The target is NrdH-redoxin from Jeotgalibacillus, a small redox protein with a thioredoxin-like fold, and the sequence here may be just one domain of it. The site is mostly helical surface, with some adjoining loop residues.

Target sequence: MQKVVLYTQPQCPPCEIVKKFFRAHEIQFEEINIKNDVESRQFMIDQLASYSTPTVLINDAEVVRGFNLEELAGKLNIVCE

Starting antibody Fv: VH: EVQLVESGGGLVQPGGSLRLSCAASGFSLKNADMHWVRQAPGKGLEWVGWIDTYDGETDYADSVKGRFTISADTSKNTAYLQMNSLRAEDTAVYYCARLLLSFNYWGQGTLVTVSS VL: DIQMTQSPSSLSASVGDRVTITCRASQDIQGVLAWYQQKPGKAPKLLIYSASSLQSGVPSRFSGSGSGTDFTLTISSLQPEDFATYYCQQDSIKTITFGQGTKVEIK

Predicted complex (target, then binder):
């Protein structure tokens, strides 16, 4: 069972697209909105080396930075048709 | 093979009502964004509205808000567009579509003509 | 609502020409932009999603670029089958908006 964490912020159309993508493929995920969560925002920047949302952390190891659904699908083994 | 098939178009008088259906095959409407898009003769594409079957949320273009209702029956794998208080400017080919990035599928369209 | 303005409204070009169509959004759409081709009597066909990603089965002469508010579709060497109308499309949190279309005519 894979662990997926999605970092988001308000007024982020790419973030909403990623959530819809996950739901369409029945991918379980935890959403972390960074707007008022200084610790999560700092973790994203410092530990994930990502400066924008969306950012996806897979199994506490692999990071997809930014809006890159091809990379995301590949790392989650989702076939894009 | 993914297919979307619209049905229910036809000739209707102004002020009338019509219900369009969009039967999906090759994928499940469960947890899907389904859109309606229309195109008046000789004109460009106009988004009508959508439904997120995950939570039933809908939204509509201002031009149809209050007159059109989008729904879905996931057990029949079918989405619907209920059109009320029809006007001449609603005359168009109506498409149902899935518009999620590379998951991009359109039906063939069904013509709705609103004329006295 | 986000408005999408395409330019030009129409163009005529010869086979082999490089064709460029632009699309400007009224606000930053953060790369959530698609390009479609539509031939008469047919449903639109997706060419490009996420501003620059080529849809499977689309010839490599089609490419997309841009970010923020300014986006471009390029056909590197126009072919006879590329006679069509082209639309850009944005997908905001609440609404989808299409550009008004660009008709490409082959001389």
């Amino acid at each position: 069972m894979q662990k997926v964490v999605l970092y988001t912020q308000p007024q982020c159309p790419p973030c909403e697209i990623v959530k819809k993508f996950f739901r369409a493929h029945e991918i379980q995920f935890e959403e972390i909105n960074i707007k008022n969560d200084v610790e999560s925002r700092q973790f994203m920047i410092d530990q994930l080396a990502s400066y924008s949302t969306p950012t996806v952390l897979i199994n506490d190891a692999e990071v997809v930075r930014g809006f890159n659904l091809e990379e995301l699908a590949g790392k989650l083994n989702i076939v894009c048709e | 093979e993914v297919q979307l098939v619209e049905s229910g178009g036809g000739l209707v008088q102004p002020g009338g009502s019509l219900r369009l259906s969009c039967a999906a095959s090759g994928f499940s409407l469960k947890n899907a964004d389904m859109h309606w898009v229309r195109q008046a003769p000789g004109k460009g594409l106009e988004w009508v509205g959508w439904i997120d079957t995950y939570d039933g949320e809908t939204d509509y273009a201002d031009s149809v808000k209050g007159r059109f209702t989008i729904s879905a029956d996931t057990s029949k794998n079918t989405a619907y567009l209920q059109m009320n208080s029809l006007r001449a400017e609603d005359t168009a080919v109506y498409y149902c579509a899935r518009l999620l990035l590379s998951f991009n599928y359109w039906g063939q369209g069904t013509l709705v003509t609103v004329s006295s | 609502d986000i408005q999408m303005t395409q330019s030009p409204s129409s163009l005529s070009a010869s086979v082999g020409d490089r064709v460029t169509i632009t699309c400007r959004a009224s606000q930053d759409i953060q790369g959530v932009l698609a390009w479609y081709q539509q031939k008469p009597g047919k449903a639109p066909k997706l060419l490009i999603y996420s501003a620059s990603s080529l849809q499977s089965g689309v010839p490599s002469r089609f490419s997309g670029s841009g970010s923020g508010t300014d986006f471009t579709l390029t056909i590197s060497s126009l072919q006879p089958e590329d006679f069509a109308t082209y639309y850009c499309q944005q997908d905001s949190i609440k609404t989808i908006t299409f550009g008004q279309g660009t008709k490409v005519e082959i001389k």

Numbering runs sequentially along each chain. Antibody residues are labelled heavy or light, and unlabelled residues belong to the target. All structures and binding effects come from computation, not experiment. The starting design has no reliable pose on the target, so we begin without contacts to reason from.

The first variant pairs heavy D33S, in CDR-H1, with heavy L100I, in CDR-H3, and is predicted to underperform the starting design. One swap removes a negative charge and the other moves a branch closer to the backbone. Neither design docks convincingly, so contacts cannot explain the drop.

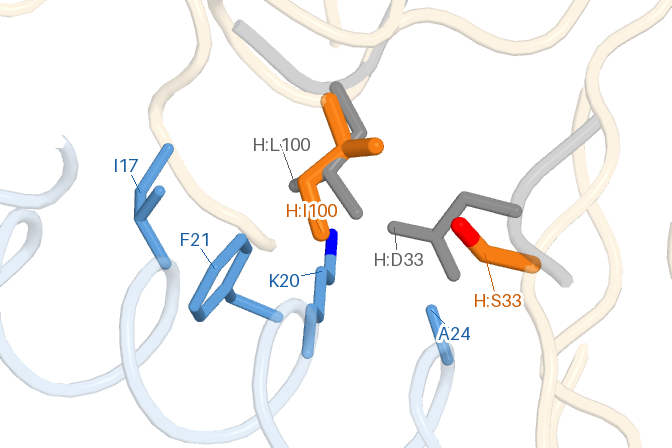
Heavy D33S and L100I with target I17, K20, F21 and A24, showing old side chains in gray, new ones in orange and target residues in blue. Throughout, dashed lines are the polar contacts of just the one model drawn; the text goes by what most predictions agree on, which may be fewer bonds.

With heavy K30Y, light V32R and light I93L, affinity will probably decrease. The net effect on CDR-H1 and CDR-L1 is to move a positive charge from one to the other and add an aromatic ring. The pose remains unresolved.

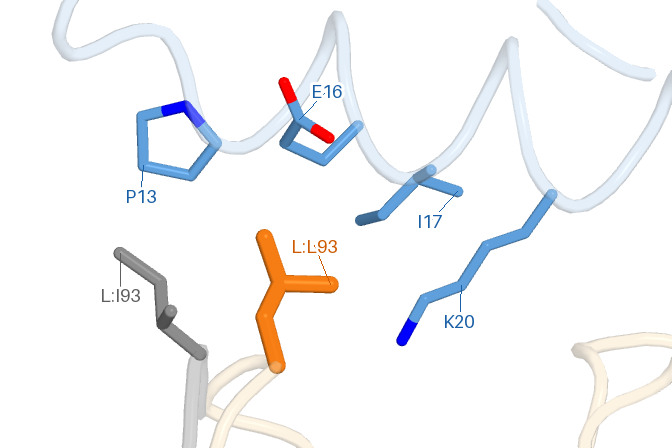
Light I93L with target P13, E16, I17 and K20, the old binder laid onto the new pose.

Following heavy Y54N in CDR-H2 and light I93L in CDR-L3, predicted affinity stays about where it started. With no trustworthy pose on either side, this says little about what those positions could contribute. The starting design stays.

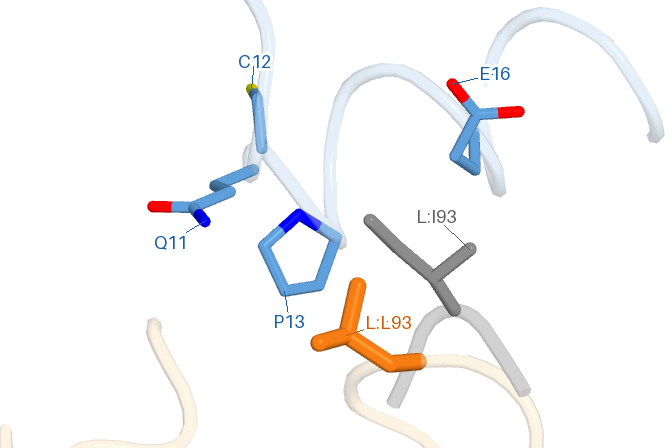
Light I93L with target Q11, C12, P13 and E16.

Tested with light V32Y and light S53Y, the binder is predicted to fall behind the starting design. Tyrosines are common in antibody interfaces, but adding them to CDR-L1 and CDR-L2 yields no defined binding mode here.

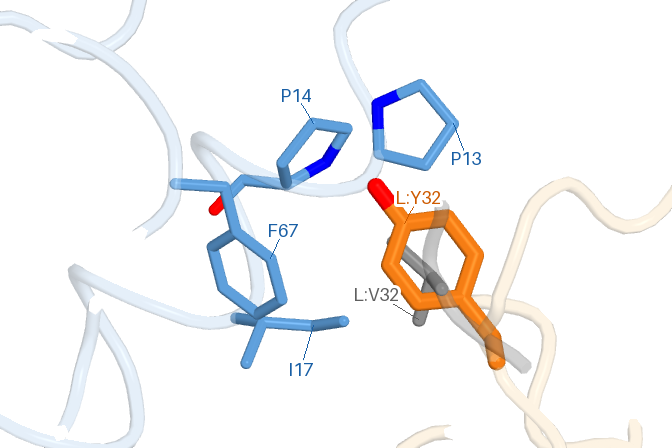
Light V32Y with target P13, P14, I17 and F67.

Given light V32I and light D91M, affinity will probably stay about the same, yet contacts now emerge. Light I32 lies against P13, P14, I17 and F67, and light M91, in CDR-L3, rests on I17. Nonpolar side chains suit this patch of prolines, isoleucine and phenylalanine, but without a predicted gain the swaps are not kept.

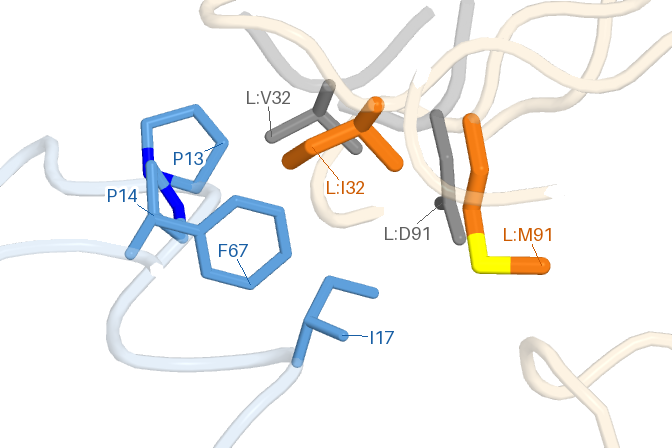
Light V32I and D91M with target P13, P14, I17 and F67.

After heavy L100H, heavy F103T and light S50G, computed affinity drops below that of the starting design. CDR-H3 becomes more polar and CDR-L2 potentially more flexible, but there is no dependable pose in which to find the cause.

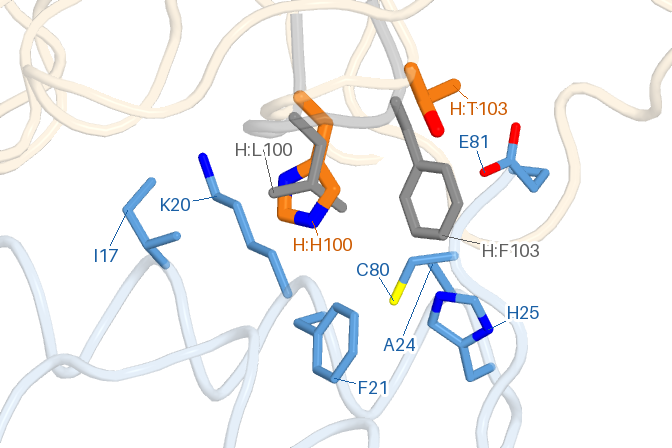
Heavy L100H and F103T with target I17, K20, F21, A24 and H25.

The variant with heavy D33N, heavy F103R and light S92N is predicted to do worse than the starting design. Losing an aspartate and gaining an arginine shifts the heavy loops toward positive charge. Again the placement is too uncertain to explain the result.

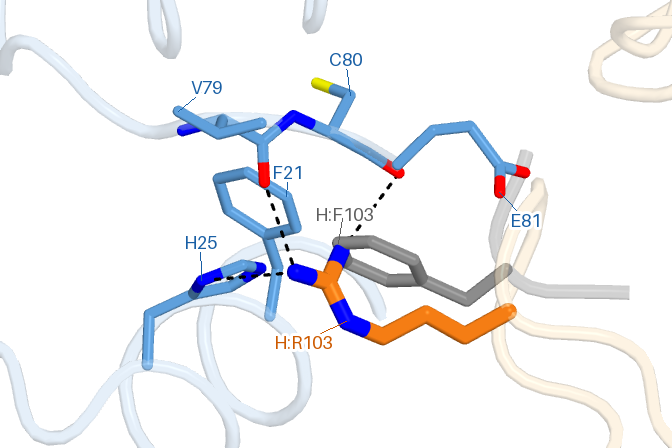
Heavy F103R with target F21, H25, C80 and E81.

With light Q30F and light V32I, both in CDR-L1, affinity will probably increase, and this becomes the best design so far. The antibody now settles into a defined pose, with light F30 against P13 and P14 and light I32 against F67. Proline rings make good partners for an aromatic face, so the pair plausibly anchors the loop on the nonpolar patch. Light I32 is common to both variants that have found a pose, though neither tests it alone.

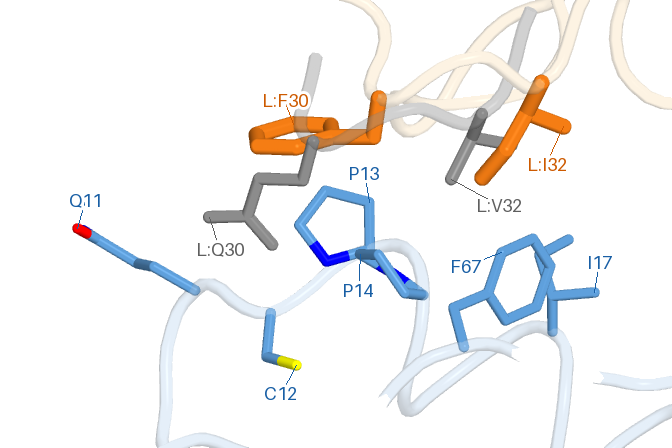
Light Q30F and V32I with target P13, P14, I17 and F67.

Following heavy D33F and heavy Y54A, predicted affinity falls far below the best design so far. In that design heavy D33 forms a salt bridge with K20, and heavy Y54 lies along R23. Phenylalanine cannot pair with the lysine's charge, and alanine offers the arginine little surface. Either loss could explain why the pose is no longer defined.

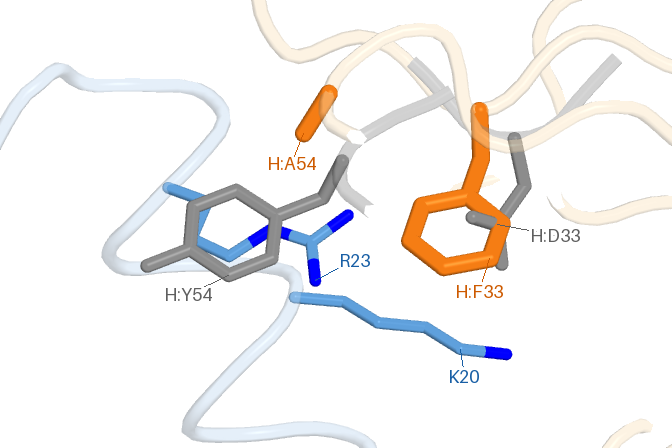
Heavy D33F and Y54A with target K20 and R23.

Carrying heavy A32M, F103L and N104D, the binder is predicted to underperform the best design so far by a wide margin, and its pose is lost. Of the original residues, only heavy F103 holds steady contact, against A24 and H25. Removing its ring may matter, but so may changes to the shape of the loops.

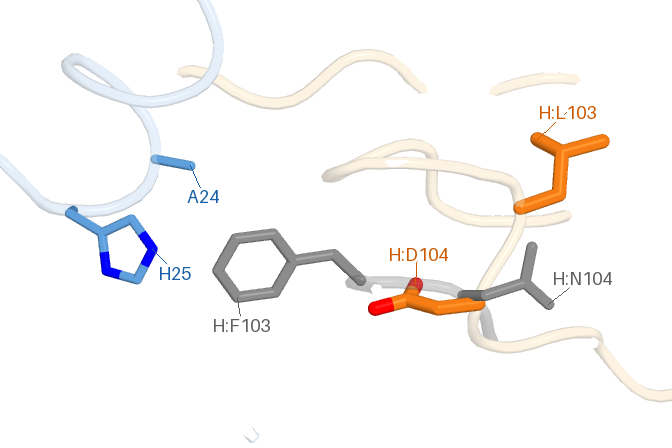
Heavy F103L and N104D with target A24 and H25, the variant laid onto the earlier design's pose.

Given heavy Y54E, L100W and F103L, affinity will probably decrease sharply. All were contact positions: heavy Y54 against R23, heavy L100 against K20, and heavy F103 against A24 and H25. Glutamate might seem a natural partner for R23, but no stable pose results, and the bulky tryptophan or the missing phenylalanine could equally be responsible.

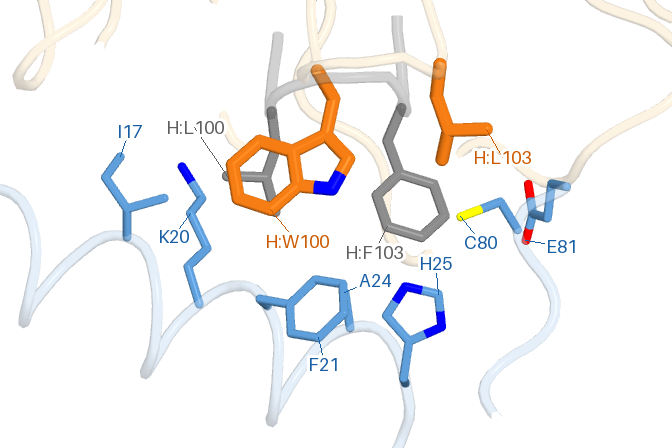
Heavy L100W and F103L with target I17, K20, F21, A24 and H25.

After heavy L100I, light D91H and light I96G, computed affinity rises, and all three carry forward. The swapped residues themselves do little at the interface. Heavy I100 gives up the leucine's contact with K20 and only grazes I17, light H91 brushes I17 as the aspartate did, and light position 96 stays out of steady contact.

The gains lie elsewhere: heavy D52 forms a salt bridge with K20, heavy N31 meets R23, and light I32 reaches P13, although heavy L101 leaves I17. This suggests that the loops have reseated, with no single swap clearly responsible.

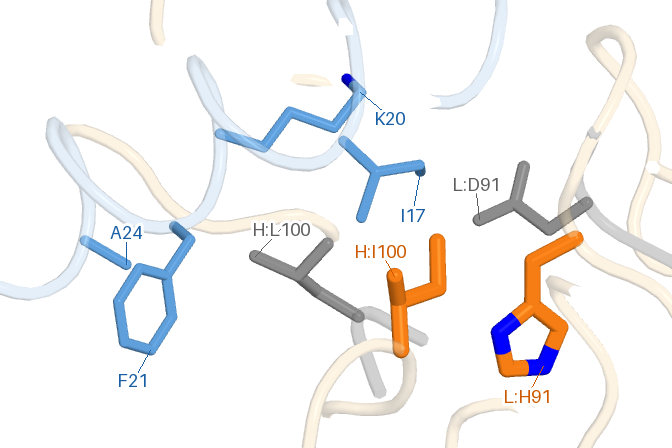
Heavy L100I and light D91H with target I17, K20, F21 and A24.

With heavy D33Q, heavy F103Y and the framework swap light Y49N, the binder is predicted to fare far worse than the best design so far, with no settled pose. Glutamine removes the charge that heavy D33 offers K20, a likely cost. The variant also adds a hydroxyl to the ring beside A24 and removes the tyrosine that skims L69 and E70.

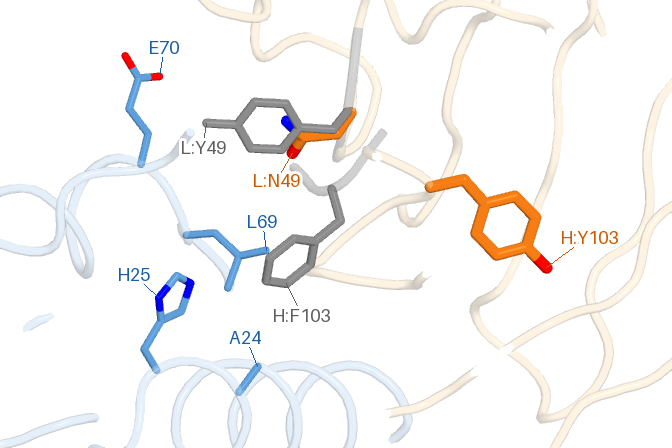
Heavy F103Y and light Y49N with target A24, H25, L69 and E70, the variant laid onto the earlier design's pose.

Given heavy Y54I, heavy S102D and light F30I, affinity will probably fall steeply, and the pose becomes uncertain. Aromatic rings disappear from both R23 and the P13–P14 pair, and isoleucine may be a poor substitute for their flat faces. A charge also replaces heavy S102, which only brushed C80.

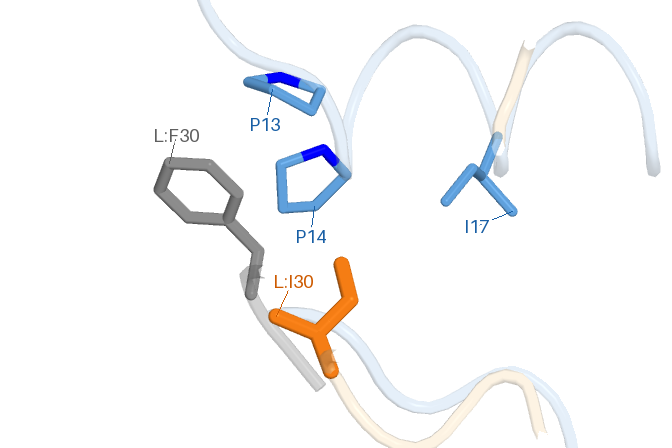
Light F30I with target P13, P14 and I17.

Following heavy D33E, Y54D and L101I, predicted affinity is far lower than in the best design so far, and the docking is unresolved. Glutamate keeps the charge facing K20 but lengthens its reach, aspartate replaces the ring on R23, and isoleucine reshapes the side chain nestled against F21 and L69. Keeping charge and hydrophobicity is apparently not enough, though the swaps cannot be separated.

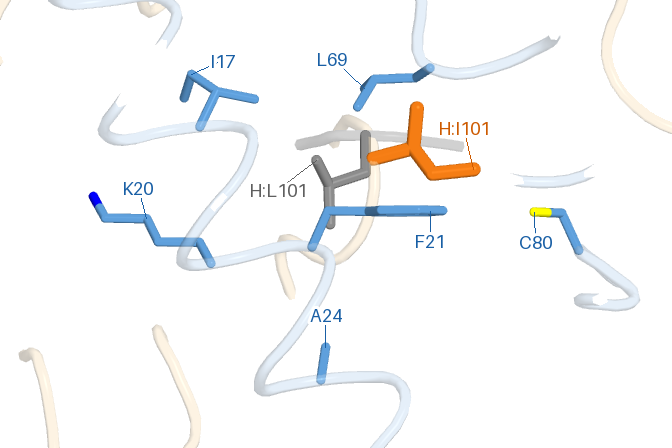
Heavy L101I with target I17, F21, L69 and C80.

Tested with heavy A32M, I100D and S102G, the binder is predicted to outperform the best design so far by a wide margin, and takes its place. Heavy M32 reaches A24, which the alanine did not, while heavy F103 lets go of it. Heavy D100 trades a glancing touch on I17 for packing against F21 and H25, and hydrogen bonds to H25, a good use of a short carboxylate.

Heavy G102 makes no steady contact, but glycine may let CDR-H3 bend differently: heavy L101 now reaches C80, and heavy Y105 rests on E81 and hydrogen bonds to its backbone. Heavy A32M also appeared in a variant that lost badly, so any benefit seems to depend on its company.

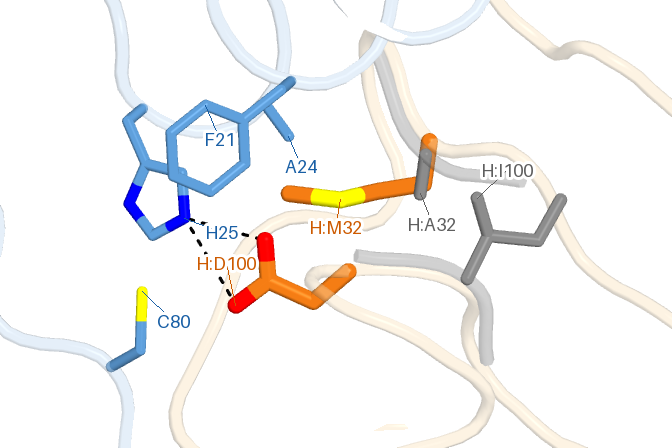
Heavy I100D and A32M with target F21, A24, H25 and C80, the old binder laid onto the new pose.

With heavy D100L, light I32L and light S92I, affinity will probably drop a long way, and no reliable pose remains. Leucine cannot make the hydrogen bond from heavy D100 to H25. Light I32 had been fitting against P13, P14, I17 and F67, where moving its branch may spoil the fit, and light S92, which just grazed P13, becomes bulkier.

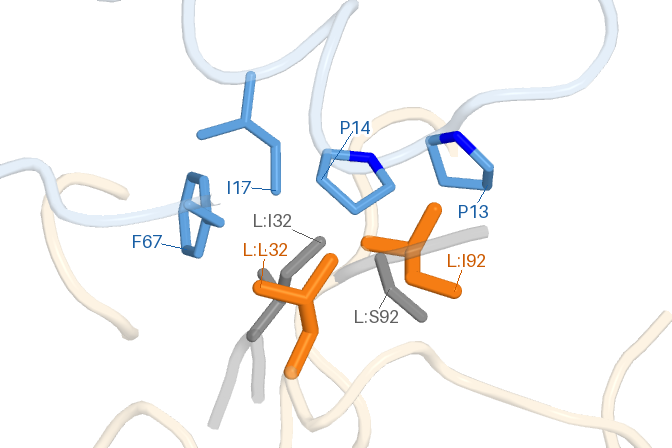
Light I32L and S92I with target P13, P14, I17 and F67.

The best design overall therefore carries heavy A32M, L100D and S102G with light Q30F, V32I, D91H and I96G. It is predicted to bind far better than the starting design, through a confidently modelled interface.

Final design: VH: EVQLVESGGGLVQPGGSLRLSCAASGFSLKNMDMHWVRQAPGKGLEWVGWIDTYDGETDYADSVKGRFTISADTSKNTAYLQMNSLRAEDTAVYYCARLDLGFNYWGQGTLVTVSS VL: DIQMTQSPSSLSASVGDRVTITCRASQDIFGILAWYQQKPGKAPKLLIYSASSLQSGVPSRFSGSGSGTDFTLTISSLQPEDFATYYCQQHSIKTGTFGQGTKVEIK

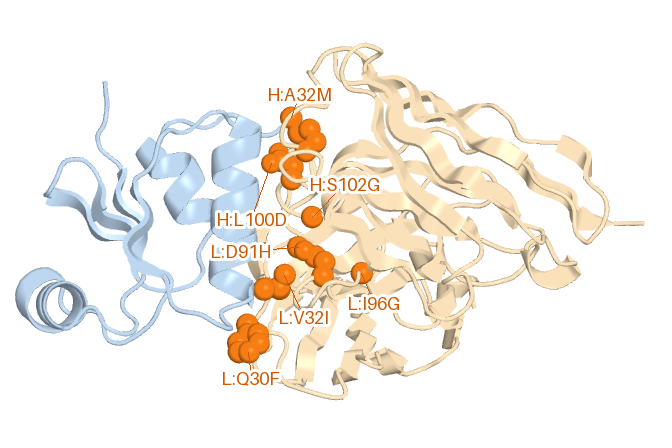
The whole final complex, with the target in pale blue, the binder in pale orange and side chains that differ from the start as orange spheres.

For this target, the predictions favor close nonpolar packing on P13, P14, I17 and F67, supplied by an aromatic ring at light 30 and isoleucine at light 32. They favor aspartates at heavy 33 and 52 to pair with K20, and heavy Y54, helped by heavy N31, along R23. Nearby, methionine at heavy 32 covers A24, aspartate at heavy 100 hydrogen bonds to H25, and leucine at heavy 101 sits against F21, L69 and C80, with glycine following it. At the edges, heavy Y105 holds E81, while light Y49 and light S53 meet E70, the serine through a hydrogen bond.

The predictions argue against replacing heavy D33, removing the rings at heavy 54 or light 30 once the antibody is docked, and treating leucine and isoleucine as interchangeable at light 32 or heavy 101. Heavy F103 also seems best left alone: every variant that changed it lost ground, even though it makes no steady contact in the final model. Since every swap was tested in combination, these preferences are inferences about groups of changes, and the case for any single residue is less certain.